Substitutions in a nanobody directed at a DUF2007 domain

The target was a small DUF2007 domain-containing protein from an Acidimicrobiia bacterium. Its site ran along a strand near the N-terminus, into the following loop and across the neighbouring C-terminal helix, a surface that mixed hydrophobic side chains with many acidic ones. Every structure and outcome described here was computed, and none was measured in an experiment.

Target sequence: MSDDIVEIARYFNIIEGEVACAQLRAEGINAYLKTDNAGGVHPELNFTRGARLMVLAADEERATQIVEAE

Starting nanobody: QVQLVESGGGSVQPGESLRLSCQASGRALNIYEMAWYRQAPGKQRELVARINLDKSTDYGDSAWGRFTISRDNTRNTVYLQMTSLNVEDTAVYYCNGEIGHPKRPGVILKYWGRGTQVTVSS

In silico complex, binder last:
Amino acid sequence: MSDDIVEIARYFNIIEGEVACAQLRAEGINAYLKTDNAGGVHPELNFTRGARLMVLAADEERATQIVEAE
Amino acid sequence: QVQLVESGGGSVQPGESLRLSCQASGRALNIYEMAWYRQAPGKQRELVARINLDKSTDYGDSAWGRFTISRDNTRNTVYLQMTSLNVEDTAVYYCNGEIGHPKRPGVILKYWGRGTQVTVSS
């Protein structure tokens, strides 16, 4: 399908990921954070600190340029 | 920034071999962790093979024993040698590079090629 979704960045600090996601949305890019829920019962194994910034493949190049520049 | 272009895809019959290439431009590959992913219709993109900066390799379950990833930093190219192909290997294969953000500790940037189609059918 034309709606492939790709990860363009990973943030170990989820707040930085939320800011980046909001910046992309403000630029008109459909973006969201995907978090790892595998550690819901094991906080020491929980990777919720890592958040994956997801965009449509069509937006990948533009989104990556924005994130690189901050 | 780095631009990745895959080549070598095509149609083959079960049991045949195929070699994919990923040519990088804009940046030297020697600072990137490189990988191949694939995505079959209706499935999520999955890791096929990764080659780390120290040249160690990791393989996804589907590729183990049949596929070999290698890199040639002087040619700025990563390869995926695929052997013993079967119909389940039909997918778009994507080259991927990962690098730490130059200014933000704890942020990893991921770059993708546009993919090359591999079709295995009898």
């Amino acid at each position: 399908m034309s709606d492939d979704i790709v990860e363009i960045a990973r943030y170990f600090n989820i707040i930085e990921g939320e800011v980046a996601c909001a910046q992309l949305r403000a630029e008109g890019i459909n973006a969201y954070l995907k978090t790892d829920n595998a550690g819901g019962v094991h906080p020491e194994l929980n990777f919720t600190r890592g958040a994956r910034l997801m965009v449509l493949a069509a937006d990948e190049e533009r989104a990556t340029q924005i994130v690189e520049a901050e | 920034q780095v631009q990745l272009v895959e080549s070598g895809g095509g149609s083959v019959q079960p049991g045949e071999s195929l070699r994919l290439s990923c040519q990088a431009s804009g940046r030297a590959l020697n600072i990137y962790e490189m990988a191949w992913y694939r995505q079959a219709p209706g499935k999520q993109r999955e890791l096929v093979a990764r080659i780390n900066l120290d040249k160690s390799t990791d393989y996804g379950d589907s590729a183990w024993g049949r596929f070999t990833i290698s890199r040639d930093n002087t040619r700025n190219t990563v390869y995926l040698q695929m052997t013993s192909l079967n119909v389940e290997d039909t997918a778009v294969y994507y080259c991927n590079g990962e690098i730490g953000h130059p200014k933000r500790p704890g942020v990893i940037l991921k770059y993708w090629g546009r993919g090359t189609q591999v079709t295995v059918s009898s």

Residues are numbered sequentially along each chain, not by an antibody scheme. In the starting model, the binder's CDR3 lay alongside the target strand, with G106, I108 and K110 making backbone hydrogen bonds to target F12, R10 and I8, respectively. Binder V107 rested on target Y11, while binder H101, L109 and Y111 met the helix around E68. Framework residue W112 reached target E7 and E60. Each step changed the running best and was compared with it.

Step 1. With D58E in CDR2 and I108V in CDR3, the design scored level with the start, and neither substitution was kept. Position 58 had no lasting contact with the target as either acid. Valine at 108 retained the backbone hydrogen bond to target R10, as expected of a residue that is β-branched like isoleucine and equally at home in a strand.

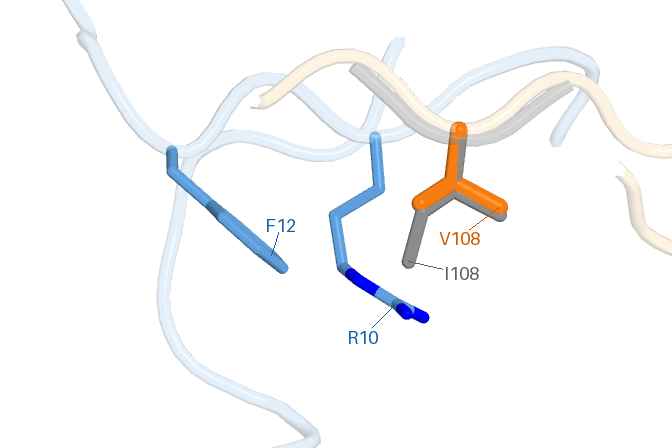
I108V beside target R10 and F12, with the old side chain in gray, the new one in orange and the target's residues in blue. Throughout, dashed lines are the polar contacts of just the one model drawn; only those that persist from model to model count as bonds in the text.

Step 2. R104F and G106N, both in CDR3, were predicted to destabilize the complex severely and were dropped. R104 had only grazed target E16 and E70, while G106 had bonded to the backbone of F12. The variant could not be placed reliably on the target. Removing a positive charge near acids could be responsible, as could crowding a position held by flexible glycine.

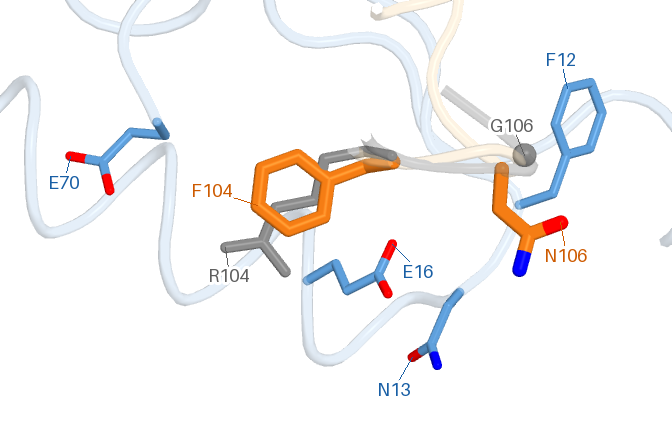
G106N and R104F with target F12, N13, E16 and E70.

Step 3. K55L in CDR2 scored above the start and became the running best. Neither lysine nor leucine made a persistent contact with the target, so the interface did not explain the gain.

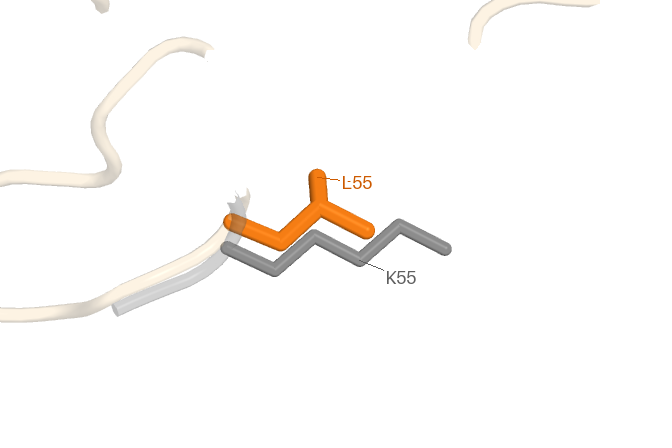
K55L, with no target residue close enough to be drawn.

Step 4. T57A, further along CDR2, left predicted stability essentially unchanged and was not adopted. Threonine and alanine both stayed clear of the target, so losing the hydroxyl and methyl groups removed no interaction with it.

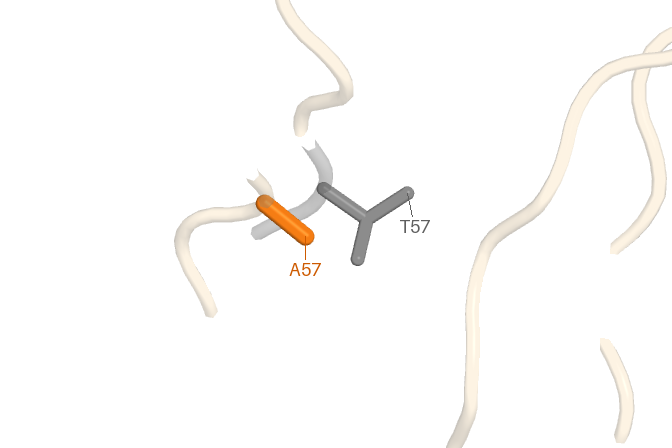
T57A, with no target residue near enough to appear.

Step 5. Combining R27H in CDR1 with I108S in CDR3 gave a design that scored below the running best, and it was set aside. R27 had brushed target E68, whereas histidine made no steady contact. Serine kept the backbone bond to target R10, but it favors strands less than isoleucine and offers little hydrophobic surface. Either substitution could have caused the decline.

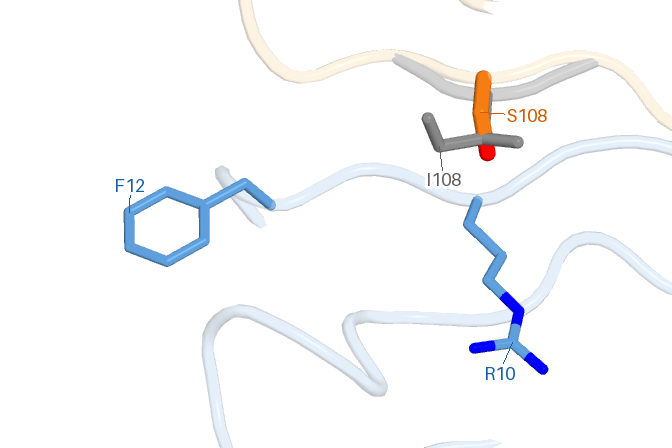
I108S next to target R10 and F12.

Step 6. K110N in CDR3 made no appreciable difference to predicted stability, so lysine stayed. K110 had formed a salt bridge with target E7 but also sat near the like charge of R10. Asparagine hydrogen-bonded to E7 and preserved both the packing against E7 and I8 and the backbone bond to I8. Elsewhere, binder R45 lost its contact with target V6, and R104 lost a hydrogen bond to the E70 backbone. The even result suggested that the salt bridge was dispensable.

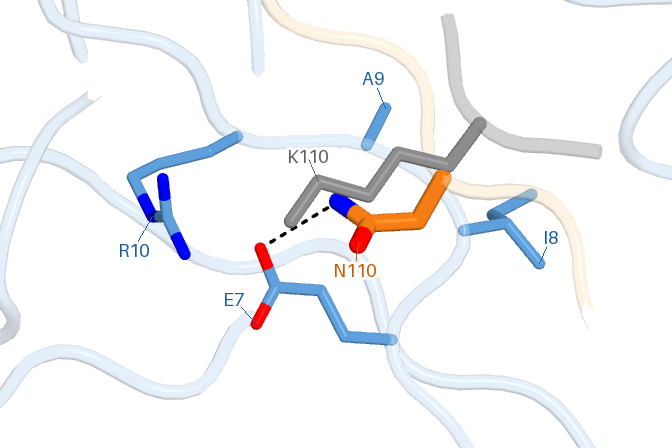
K110N among target E7, I8, A9 and R10.

Step 7. The CDR3 pair V107P and I108Y scored far below the running best and was discarded. V107 had packed against target Y11 and I108 had paired with the R10 backbone, but the variant yielded no trustworthy bound model. Proline restricts the backbone and lacks an amide hydrogen, which makes it a plausible strand breaker here, although the bulky tyrosine may also have contributed.

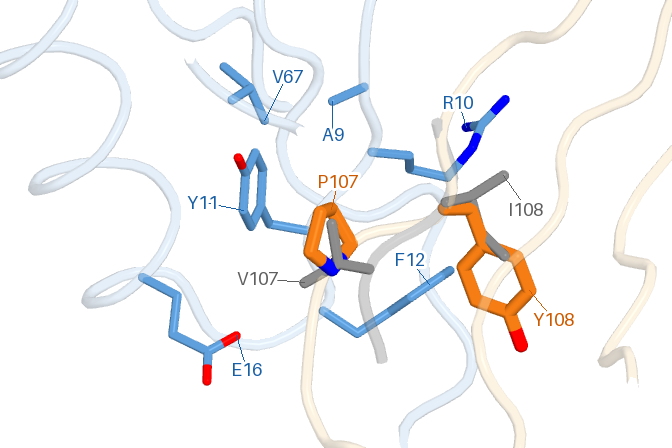
V107P and I108Y with target A9, R10, Y11, F12, E16 and V67.

Step 8. V107M was predicted to destabilize the complex greatly, and valine was retained. Methionine still lay against target Y11 and also reached V67, while binder I108 gained packing against R10. However, binder H101 lost its hydrogen bond to the V67 backbone. The longer side chain may have wedged CDR3 away from the helix, a reminder that added contacts need not mean a better fit.

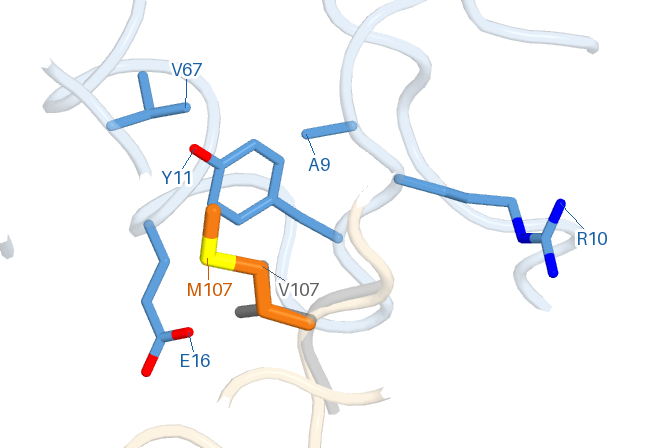
V107M facing target A9, R10, Y11, E16 and V67.

Step 9. When H101K and G106V were made together in CDR3, the design fell far below the running best, and neither was carried forward. H101 had packed against target E68 and hydrogen-bonded to the backbone of V67 and E68, and G106 had paired with F12. The variant's position on the target was uncertain. Lysine may not reproduce the ring's bonding geometry, and valine cannot adopt many conformations open to glycine, but these effects were not separated.

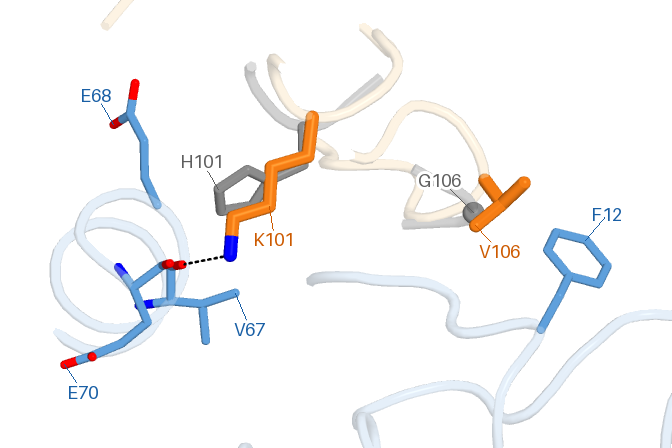
H101K and G106V with target F12, V67, E68 and E70.

Step 10. S56R in CDR2 and P105R in CDR3 were together predicted to stabilize the complex, and both joined K55L in the running best. Position 56 remained away from the target, and arginine at 105 only skimmed target E16, as proline had. Direct contacts therefore did not account for the gain. Extra positive charge near an acidic target, or a freer loop, might have helped, but neither substitution was tested alone.

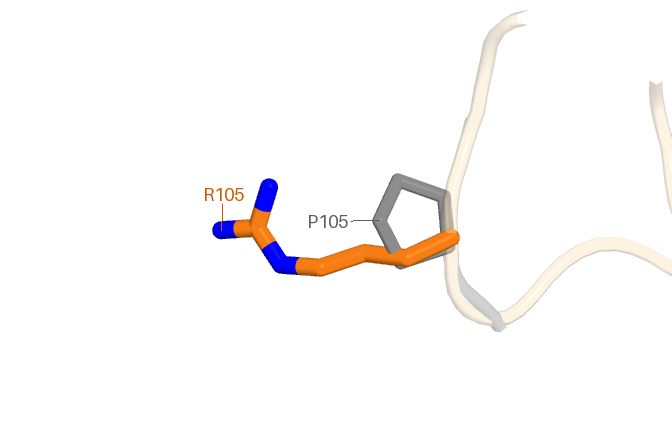
P105R, with no target residue within drawing range.

Step 11. E98Q with V107E, both in CDR3, scored far below the running best and was rejected. Binder E98 had formed a salt bridge with target R10, and V107 had packed against Y11. No dependable bound arrangement emerged for the variant. Glutamine gave up the charge that complemented R10, while glutamate put a charge in a hydrophobic spot near target E16, and either could have been costly.

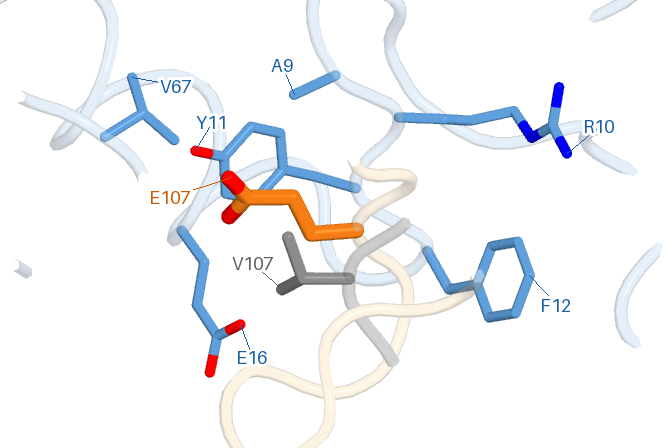
V107E, laid onto the earlier design's pose, with target A9, R10, Y11, F12, E16 and V67.

Step 12. L53R in CDR2 scored on a par with the running best and was not taken up. Neither residue engaged the target. Since this substitution also added an arginine, positive charge did not appear to help regardless of where it was placed.

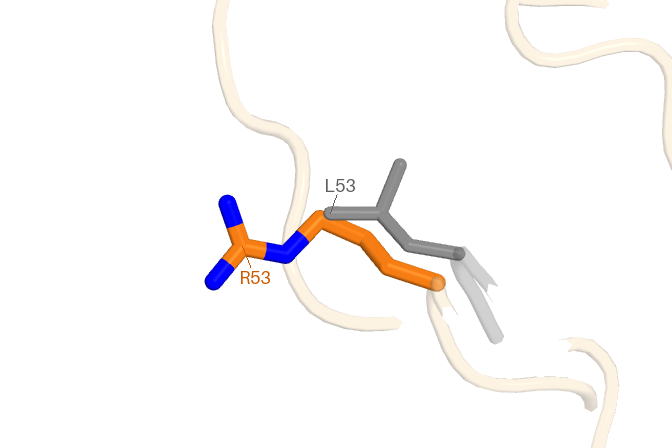
L53R, with no target residue close enough to show.

Step 13. R27I in CDR1 was predicted to destabilize the complex sharply, so arginine remained. In the running best, R27 now formed a salt bridge with target E68, whereas isoleucine made no stable contact. This single substitution pointed to a need for a long, positively charged side chain here, consistent with the decline when R27H was part of step 5.

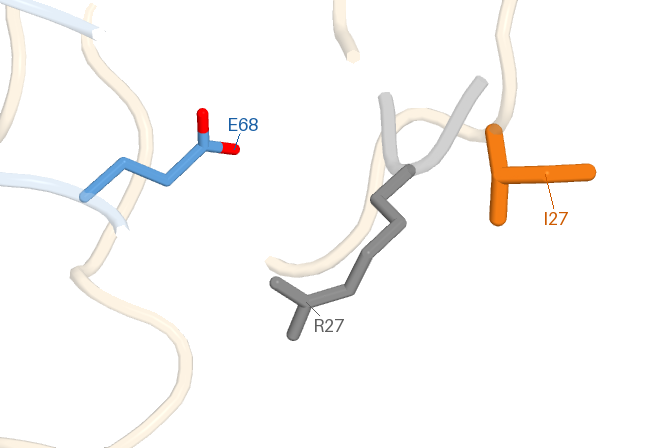
R27I opposite target E68.

Step 14. K110L in CDR3 scored above the running best and was carried forward. Leucine gave up the salt bridge with target E7 but kept the backbone bond to I8 and the packing against E7 and I8, which it extended to A9. Taken with the neutral result for asparagine, this suggested that the position benefited more from hydrophobic coverage of the strand than from a charge.

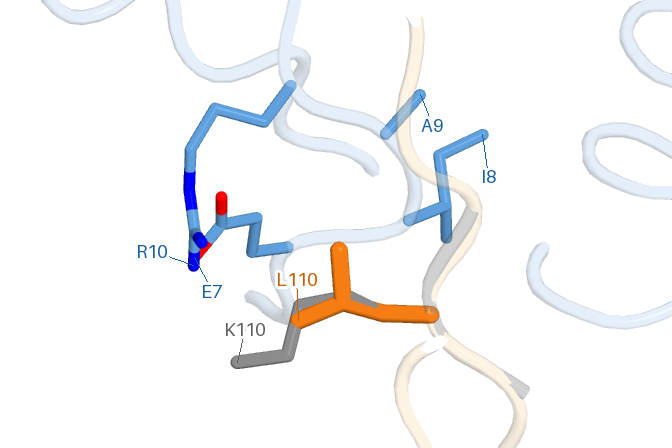
K110L against target E7, I8, A9 and R10.

Step 15. After D54E in CDR2, predicted stability was about the same, and aspartate was kept. The substitution lengthened the side chain without changing its charge, and neither form held a contact with the target.

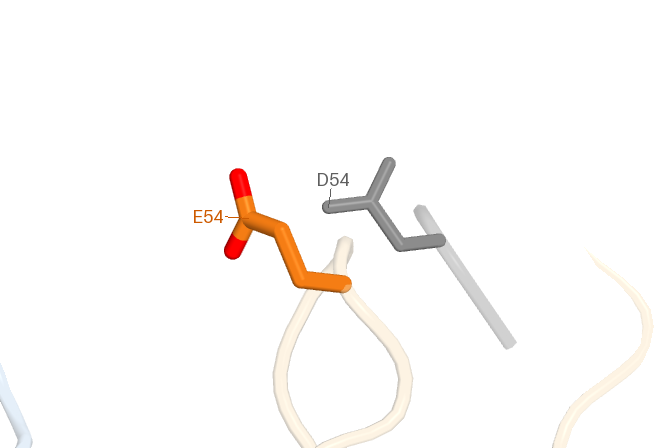
D54E, with no target residue near enough to be drawn.

Step 16. N52S, also in CDR2, scored neither above nor below the running best to any clear degree and was left out. Both residues stood apart from the target. The backbone of binder W112 gained a hydrogen bond to target E60, without any evident benefit.

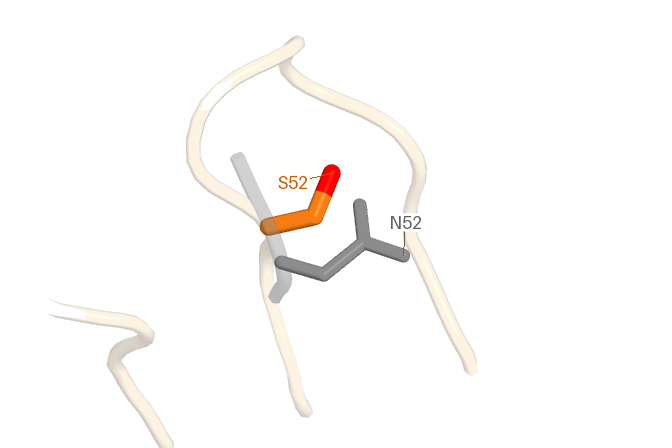
N52S, with no target residue close enough to appear.

Step 17. A28S in CDR1 and I108V in CDR3 roughly tied with the running best, which stayed as it was. Position 28 made no sustained contact before or after. Valine preserved the backbone bond to target R10 but lost the packing that isoleucine had made against F12. Binder W112 gained a backbone hydrogen bond to E60, while it and R45 lost contact with target V6. As in step 1, valine seemed tolerable at 108.

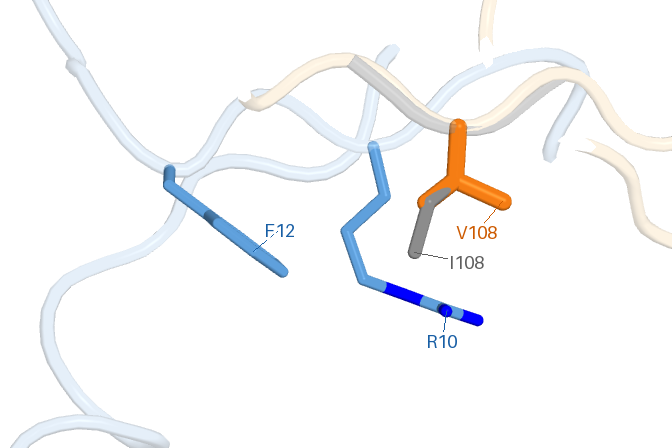
I108V alongside target R10 and F12.

The best design overall was the one from step 14, carrying K55L, S56R, P105R and K110L. It scored far above the start, and its interface was predicted with confidence.

Final nanobody: QVQLVESGGGSVQPGESLRLSCQASGRALNIYEMAWYRQAPGKQRELVARINLDLRTDYGDSAWGRFTISRDNTRNTVYLQMTSLNVEDTAVYYCNGEIGHPKRRGVILLYWGRGTQVTVSS

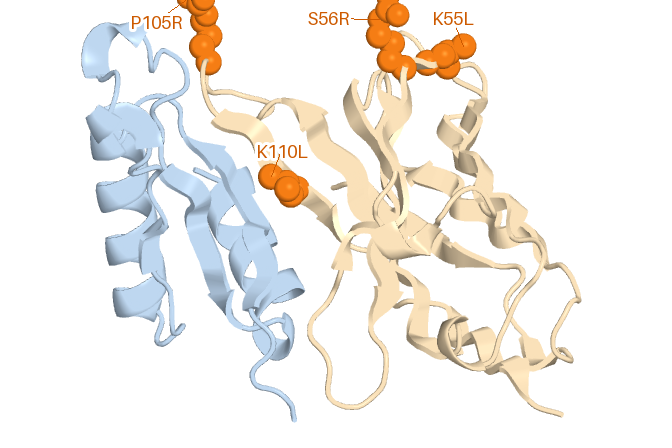
The whole final complex, with the target in pale blue, the binder in pale orange and the side chains that differ from the start as orange spheres.

For this target, the predictions favored a CDR3 that paired its backbone with target I8, R10 and F12 through binder positions 110, 108 and 106. Along that stretch they favored leucine at 110 to cover target E7 to A9, isoleucine or valine at 108, and compact valine at 107 against Y11. Glycine at 106 was the safest choice, although it was only replaced alongside other substitutions.

On the helix, target E68 was the focus. The models favored arginine at binder position 27 to pair with its charge, with H101 and Y111 supplying hydrogen bonds and P102 and L109 packing around it. Binder E98 complemented target R10, R104 held E70, and framework residues Q39, R45 and W112 covered the edge formed by target D4, V6, E7 and E60. CDR2 substitutions made no steady contact and were mostly neutral, though L55 and the R56 and R105 pair were favored for reasons the contacts left open.

The clearest things to avoid were removing the arginine at 27 and lengthening the side chain at 107. Proline or an acid at 107, tyrosine or serine at 108, and replacements of E98, H101 or R104 also warranted caution, though each appeared only in a pair of substitutions that was predicted to weaken binding.